Engineer: The target is the VCBS repeat protein from Aquimarina, possibly just one domain of it: MKKATVFSEYIIIIPLYFCVSLKKVNRYMFLYFYRTAFLIIFHSIFFTNYVNAQYAFEKYSAPSYKTFNVWKEYDKIATKGTYDCTLSIDQFFDNKDSLTIQLTWFAAQIDFGMIRIFRNKRQIQKMKQPGSFSPITMKGGLVLVSDINGDGYKDVKLIQQGTGNGVMSMLVKVLYLFQKNDALFQKVSFDDMVFEEHRAERDVDDDGNHEIITMNLEHANGHSYWAYNVFEYSDESLRNVNFKVDYPILIQYTYKRNYEITQHMSKLQMKKYERELPSGYDVK

The starting minibinder is: NERKERLKEEIKKLLDEVKKYIDSDDPEFSIEARIIYKQLKKLLEFLEEVAENNGLDDDEIDMYEEDAEQFQHTFFKLKKRFRRR

A model of the two together, with the target as the first chain:
């Protein structure tokens, strides 16, 4: 992690160069300008490098989300072998119809669940979802609503968090429901990892379609790394768009004391961790 | 890497124990056992992937041990509740 040191050197050089370029400026105005410019440049470079080193793309705009987390639960395990939960969002569709999302867990198998979509009280879709919506992990399921892909229709992002205290606590299942012009949804889901909150999508090329950033754990040279990839939703699927931002990047998985060391990984080496699709990718 | 291999064996033993309960007649018990089983399998997969890449340092192994200990404790609590019924 040497970027901050390099930028600090440039900051020092810039103030000196600035002084030489302003020969005709009043002496005290020159000293004031030099001091002020140095402080502004130093703080900007320093903060930008720290933020970018840990959280990719925070300089780009994110969707403006509305957040929902109130689920109604229906325990039918003893009678039907299912556990259902529903979340309703009033005035979701353009004509003010309500959206209801129903997740079903099946006691007989844990490899998939069922998603049902209702417009008002009428079921409009039913989708099989890889992974389980178990009663232990469904609580606290976060639902976010925004126009994520910039097509003018509200989209839904659902995050199912894992359990555990260590590495397992970072696993999540991410589910997108991208609304189409016929008011039906295209599902996109995958496995991801997070520190705290799931990373917001970012509009890295200012086209209104927010790019999806994934993080996975990779191991190389006796160390673990967080590998980041960037994807774009288009034509009902994801494609890798790392080229837009010179990704993938790998950041050493660190305890606090390790974040400033050790093996530097070249851009060529990082390219080996580019993923064509996220882990557990499913579109229906 | 003695530590890592010992942890893998402990997780495999715990997997075998949990597997005995995943088809239990008690749906609350079998449900929780299946969840623990799936998490332990995923944890073992992470550890086996690392082993192929020549290891972890002690701090990284601590993270996997923390998960294994939590799942073992969760399973012990589950068995205790089942026996009381």
């Amino acid at each position: 992690m040497k970027k901050a040191t390099v930028f600090s050197e440039y900051i020092i050089i810039i103030p000196l160069y600035f002084c030489v370029s302003l020969k005709k400026v009043n002496r005290y105005m020159f000293l004031y300008f030099y001091r002020t410019a140095f402080l502004i440049i130093f703080h900007s470079i320093f903060f930008t490098n720290y933020v970018n080193a840990q959280y990719a793309f925070e300089k780009y705009s994110a969707p403006s989300y509305k957040t929902f987390n109130v689920w109604k639960e229906y325990d039918k395990i003893a009678t039907k072998g299912t556990y259902d939960c529903t979340l309703s969002i009033d005035q979701f569709f353009d004509n003010k119809d309500s959206l209801t999302i129903q997740l079903t867990w099946f006691a007989a198998q844990i490899d998939f669940g069922m998603i049902r979509i209702f417009r008002n009280k009428r079921q409009i879709q039913k989708m099989k979802q890889p992974g389980s919506f178990s009663p232990i992990t469904m609580k606290g399921g976060l639902v976010l609503v925004s126009d994520i892909n910039g097509d003018g229709y509200k989209d839904v992002k659902l995050i199912q968090q894992g359990t555990g205290n260590g590495v397992m606590s970072m696993l999540v299942k991410v589910l997108y429901l991208f609304q189409k012009n016929d008011a039906l949804f295209q599902k996109v889901s995958f496995d991801d990892m997070v520190f705290e909150e799931h990373r917001a999508e970012r509009d890295v090329d200012d086209d209104g379609n927010h790019e999806i950033i994934t993080m996975n754990l990779e191991h190389a040279n006796g160390h673990s790394y967080w590998a980041y990839n960037v994807f774009e939703y288009s034509d009902e699927s994801l494609r890798n768009v790392n080229f837009k931002v010179d990704y993938p990047i790998l950041i050493q998985y660190t305890y606090k004391r390790n974040y400033e060391i050790t093996q530097h990984m070249s851009k060529l080496q990082m390219k080996k961790y580019e993923r064509e699709l996220p882990s557990g990718y499913d579109v229906k | 890497n003695e530590r890592k291999e010992r942890l893998k064996e402990e997780i495999k033993k715990l997997l075998d124990e949990v597997k005995k309960y995943i088809d239990s007649d008690d749906p609350e018990f079998s449900i929780e056992a299946r969840i623990i089983y799936k998490q332990l399998k995923k944890l073992l997969e992470f550890l086996e992937e690392v082993a192929e890449n020549n290891g972890l340092d002690d701090d990284e192994i601590d993270m996997y041990e923390e998960d294994a200990e939590q799942f073992q404790h969760t399973f012990f609590k589950l068995k205790k509740r089942f026996r009381r019924r």

Analyst: Every structure and binding outcome here is a prediction, with no measurement behind it.

Engineer: If the binder carried p.Phe71Leu, would it bind more strongly?

Analyst: No, binding is predicted to weaken. Phe71, on binder helix 3, rests against target Gly164 and Met168, and with leucine no reliable pose emerges. A flat aromatic ring probably covers this loop better than a smaller, branched chain. The starting design remains the template.

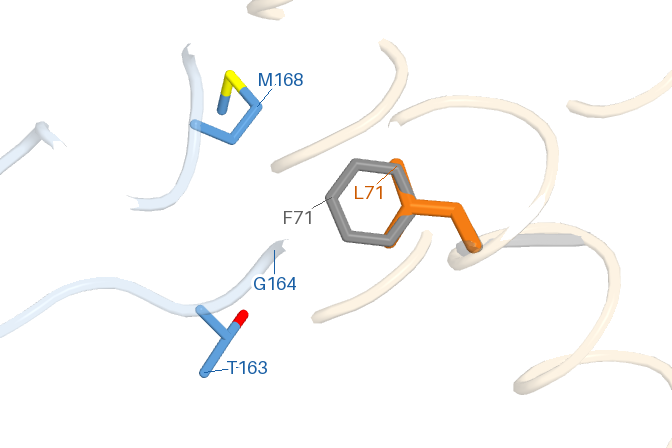
The p.Phe71Leu swap overlaid on the earlier pose near Gly164 and Met168, with the old side chain gray, the new one orange and target residues blue. Dashes in these pictures mark polar contacts in a single prediction; the text goes by what most predictions agree on, which may be fewer bonds.

Engineer: Might the variant with p.Pro27Leu, p.Ile31Phe and p.Asn53Gln bind more poorly?

Analyst: No, it is predicted to bind far better, and becomes the template. On helix 2, Leu27 reaches target Ile77 and Ala107, where proline made no lasting contact. Phe31 keeps Ala107 and trades Trp105 for Ile77, Ile110 and Pro135, while binder Glu28 settles against Ile77 and Ala78. Gln53 gives up asparagine's backbone hydrogen bond to target His219. Fuller coverage of the hydrophobic patch plausibly outweighs that, though no swap is isolated.

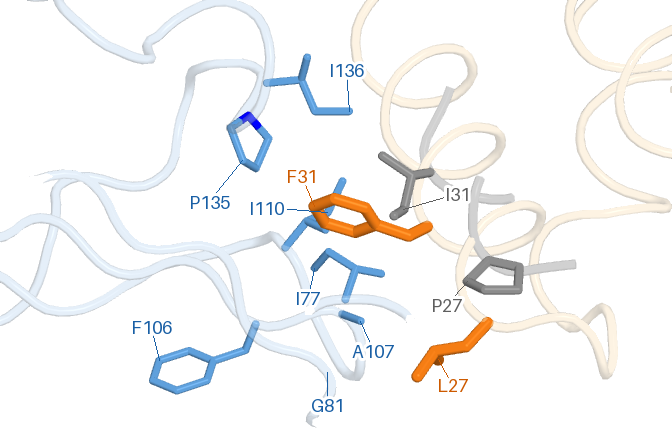
The p.Ile31Phe and p.Pro27Leu swaps beside target Ile77, Ala107, Ile110 and Pro135.

Engineer: Should p.Leu27Asn with p.Glu28Arg and p.Met63Leu be avoided?

Analyst: As a set, yes: predicted binding drops, so the template stays. Asn27 and Arg28 lose their hold around target Ile77, as does binder Phe31. On helix 3, Leu63 keeps methionine's contacts with target Gly166, Tyr253 and Tyr255 and adds Val167, so the trouble probably lies at the Ile77 patch.

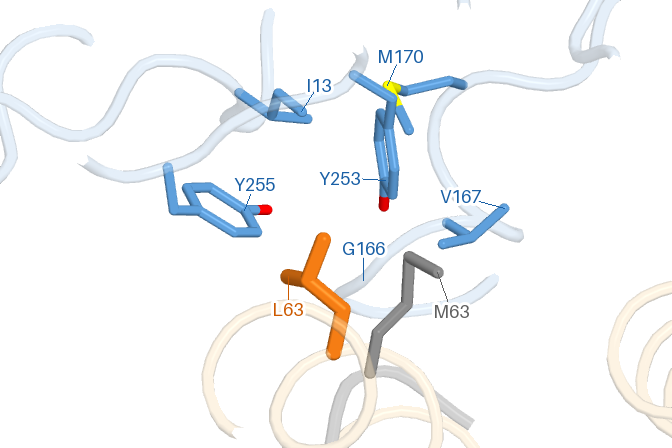
The p.Met63Leu swap among target Gly166, Val167, Tyr253 and Tyr255.

Engineer: How would p.Phe31Arg, p.Met63Gln and p.Asp67Phe change the interaction?

Analyst: They are expected to weaken it greatly, leaving no dependable pose. Two hydrophobic contacts turn charged or polar. Binder Asp67 also hydrogen-bonds to the target backbone from Asn165 through Met168, which a phenyl ring cannot do. Any of these could be responsible.

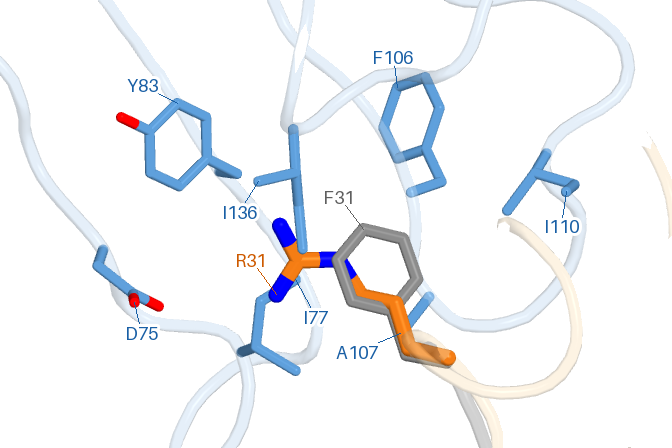
The p.Phe31Arg swap overlaid on the earlier pose near target Ile77, Ala107 and Ile110.

Engineer: With p.Phe31Ile, p.Arg34Asn and p.Asn54Asp, would binding get stronger?

Analyst: No, the prediction is much weaker binding, with a shifted pose. Ile31 touches only target Trp105, abandoning the ring's patch. Asn34 still meets target Ile110 but lacks arginine's hydrogen bonds to the Ala107 and Ala108 backbone, presumably being too short. Binder loop position 54 only grazes target Gly222 either way.

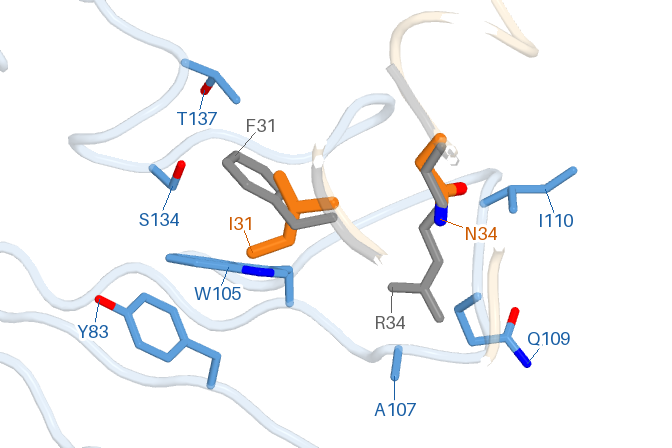
The p.Phe31Ile and p.Arg34Asn swaps near target Trp105, Ala107 and Ile110, with the old binder overlaid on the new pose.

Engineer: Might p.Arg34Leu, p.Asn54Gln and p.Gln70Ser make a poorer binder?

Analyst: Yes, far poorer binding is expected, and the pose is uncertain. Leucine cannot supply Arg34's hydrogen bonds, and serine may fall short of the target Gly164 and Asn165 backbone that binder Gln70 bonds to.

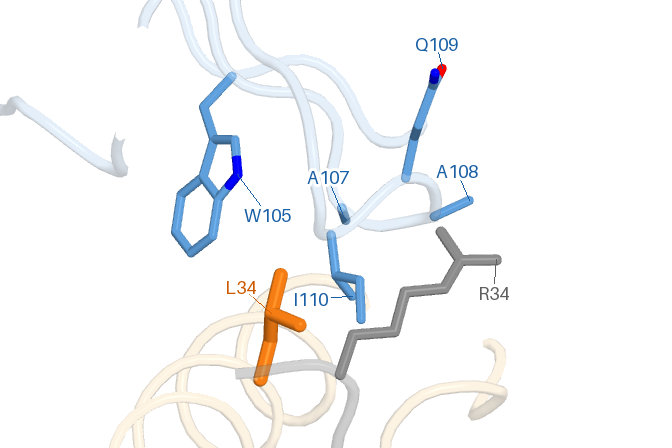
The p.Arg34Leu swap near target Ala107, Ala108 and Ile110.

Engineer: Should the combination of p.Ile35Asn, p.Val50Phe and p.Phe71Leu be avoided?

Analyst: Yes, modelled binding falls sharply, with no convincing pose. Binder Ile35 lies against target Ser134, Pro135 and Ile136, a largely nonpolar surface that may suit asparagine poorly. Phe50 adds bulk by target His219, and Leu71 already fared worse alone.

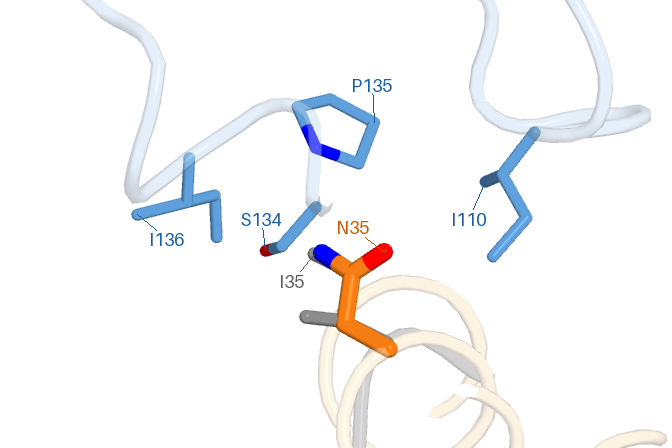
The p.Ile35Asn swap overlaid on the earlier pose near target Ser134, Pro135 and Ile136.

Engineer: How would p.Arg34Ile, p.Met63Tyr and p.Gln70Asn affect the interaction?

Analyst: They would likely weaken it severely, and no trustworthy pose is found. Arg34's hydrogen bonding is removed again, tyrosine may crowd the space by target Gly166 and Tyr255, and position 70 loses reach. Their effects cannot be separated.

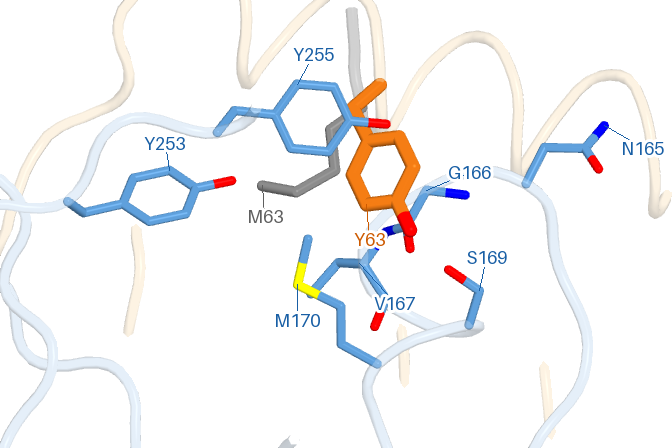
The p.Met63Tyr swap overlaid on the earlier pose among target Gly166, Tyr253 and Tyr255.

Engineer: If the binder carried p.Val50Met, p.Met63Leu and p.Glu66Met, would binding strengthen?

Analyst: Yes, it is predicted to, and this becomes the template. Leu63 again adds target Val167. Met50 and Met66 keep their predecessors' partners, target His219 and Asn165, and binder Phe31 gains Phe106. Closer nonpolar packing may explain it, but the credit belongs to the set.

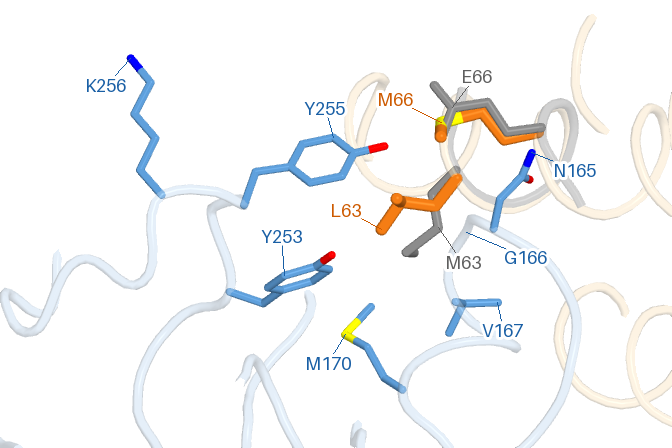
The p.Met63Leu and p.Glu66Met swaps near target Asn165, Val167 and Tyr255.

Engineer: Might p.Leu63Phe, p.Tyr64Asp and p.Phe71Leu reduce binding?

Analyst: Yes, a large drop is expected, without a settled pose. Binder Leu63 and Tyr64 both cover target Val167, so this puts a bulkier ring and a charge beside a hydrophobic side chain. It also removes the ring at 71.

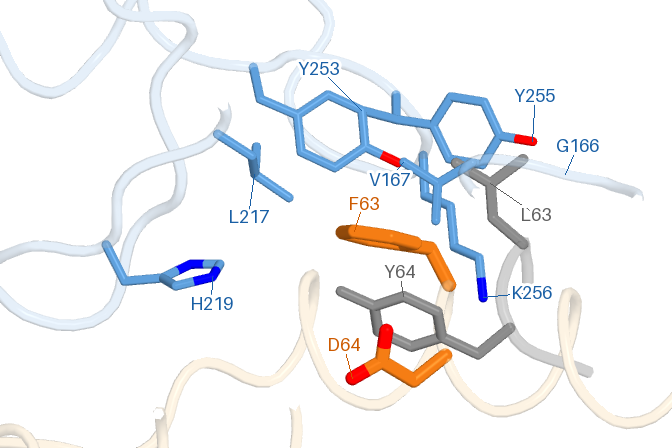
The p.Leu63Phe and p.Tyr64Asp swaps near target Gly166, Val167 and Tyr253.

Engineer: Should p.Phe31Tyr with p.Asp59Met and p.Glu60Tyr be avoided?

Analyst: Together, yes, as predicted binding declines. Tyr31 gains hydrogen bonds to target Ser132 and the Phe133 backbone but loses Ile77. Met59 moves from target Tyr255 to Tyr253. Tyr60 leans on target Leu217 and Ser224, forfeiting glutamate's hydrogen bonds to His219 and Ser224. Binder Lys38 also loses its salt bridge to target Asp111. The new bonds apparently do not repay the losses.

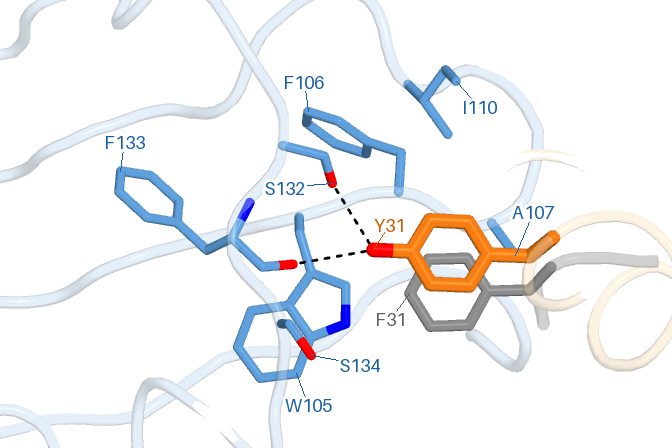
The p.Phe31Tyr swap near target Phe106, Ser132 and Phe133.

Engineer: How would p.Arg34Phe, p.Met66Gln and p.Asp67Gln change things?

Analyst: They would weaken computed binding greatly, leaving the pose unresolved. Gln66 makes the contact with target Asn165 polar, while the other swaps disturb the backbone anchors at 34 and 67. Glutamine can hydrogen-bond, but aspartate's short, charged side chain probably suits a loop's backbone NH groups better.

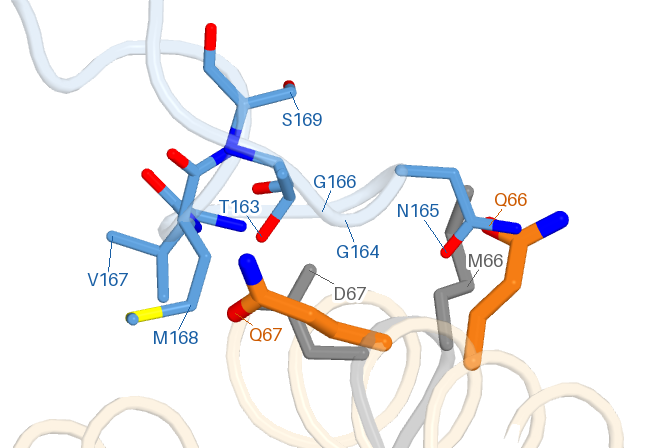
The p.Asp67Gln and p.Met66Gln swaps overlaid on the earlier pose along target Asn165 to Met168.

Engineer: If the binder carried p.Phe46Leu, would it bind more tightly?

Analyst: Yes, tighter binding is predicted, making this the template. On helix 2, Leu46 keeps target Val167 and Leu171 but lets go of Met168, and binder Gln53 moves from His219 to Gly222. The contacts don't explain the gain, though a smaller side chain may seat more easily.

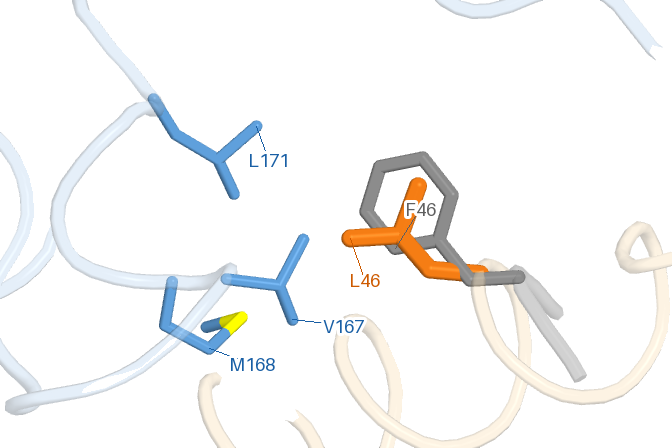
The p.Phe46Leu swap beside target Val167, Met168 and Leu171.

Engineer: Might the p.Leu63Lys variant bind more poorly?

Analyst: Yes, poorer binding is expected. Lysine keeps target Gly166 and Tyr255 but loses Val167, and farther off, binder Glu28 and Phe31 slip from Ile77. A charge seems ill suited to this hydrophobic site.

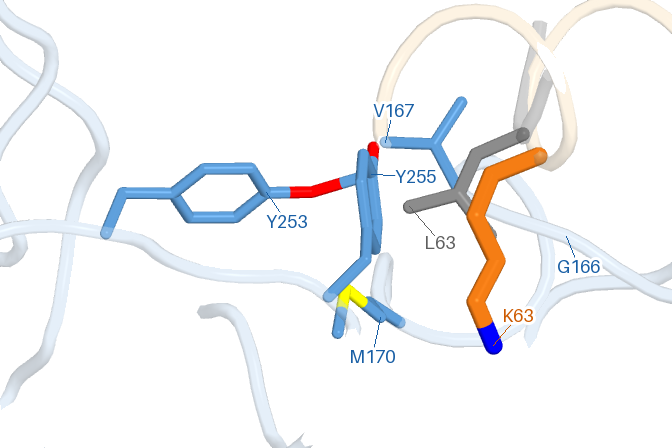
The p.Leu63Lys swap near target Gly166, Val167 and Tyr255.

Engineer: Should p.Gly55Pro with p.Gln70His and p.Phe71Tyr be avoided?

Analyst: No, they boost predicted binding and give the new template. Tyr71 loses target Gly164 but keeps a ring on Met168 and hydrogen-bonds to Thr163. His70 retains Gly164 while giving up glutamine's bond to Asn165. Like glycine, Pro55 makes no lasting contact, though it may stiffen the binder's loop. The hydroxyl is a plausible contributor, but is not isolated.

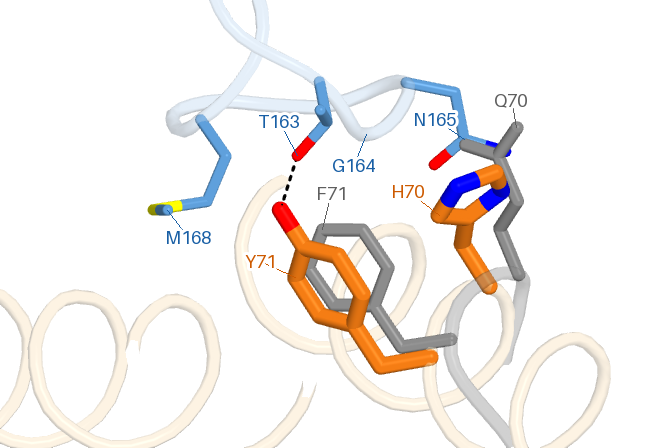
The p.Phe71Tyr and p.Gln70His swaps near target Thr163, Gly164 and Met168.

Engineer: How would p.Glu28Arg change the interaction?

Analyst: It likely wouldn't, so the template stays. Arg28 keeps target Ile77, loses Ala78 and forms a salt bridge with Asp75, apparently an even trade. That hints that p.Leu27Asn drove the earlier loss, although the template differed then.

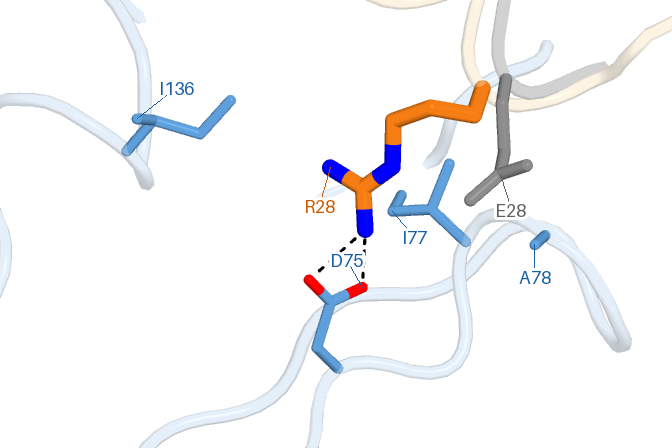
The p.Glu28Arg swap near target Asp75, Ile77 and Ala78.

Engineer: Which design is best overall?

Analyst: The template last updated with p.Gly55Pro, p.Gln70His and p.Phe71Tyr, which is predicted to bind far better than the start: NERKERLKEEIKKLLDEVKKYIDSDDLEFSFEARIIYKQLKKLLELLEEMAEQNPLDDDEIDLYEMDAEHYQHTFFKLKKRFRRR

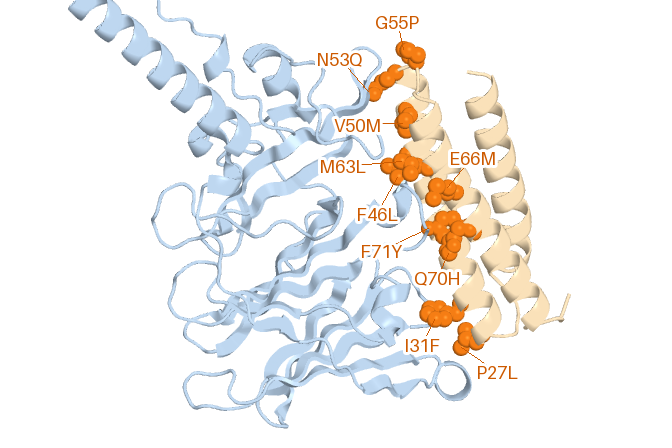
The final complex, with the target pale blue, the binder pale orange and side chains that differ from the start as orange spheres.

Engineer: What does this target want from a binder?

Analyst: The predictions favor backbone anchors surrounded by well-fitted hydrophobic side chains. On binder helix 2, Leu27 and Phe31 cover the target's Ile77 and Ala107 patch, and Arg34 bonds to the Ala107 and Ala108 backbone. On helix 3, Asp67 holds the target backbone from Asn165 to Met168. Around it, the predictions favor leucine at binder positions 46 and 63, Tyr64 against target Val167, and an aromatic ring at 71, with tyrosine reaching target Thr163. Position 28 tolerates either charge.

They disfavor leucine at 71 and lysine at 63. Replacing Arg34 or Asp67, putting a ring at 63 or making 27 or 35 polar also looks risky, although those swaps only appear alongside others.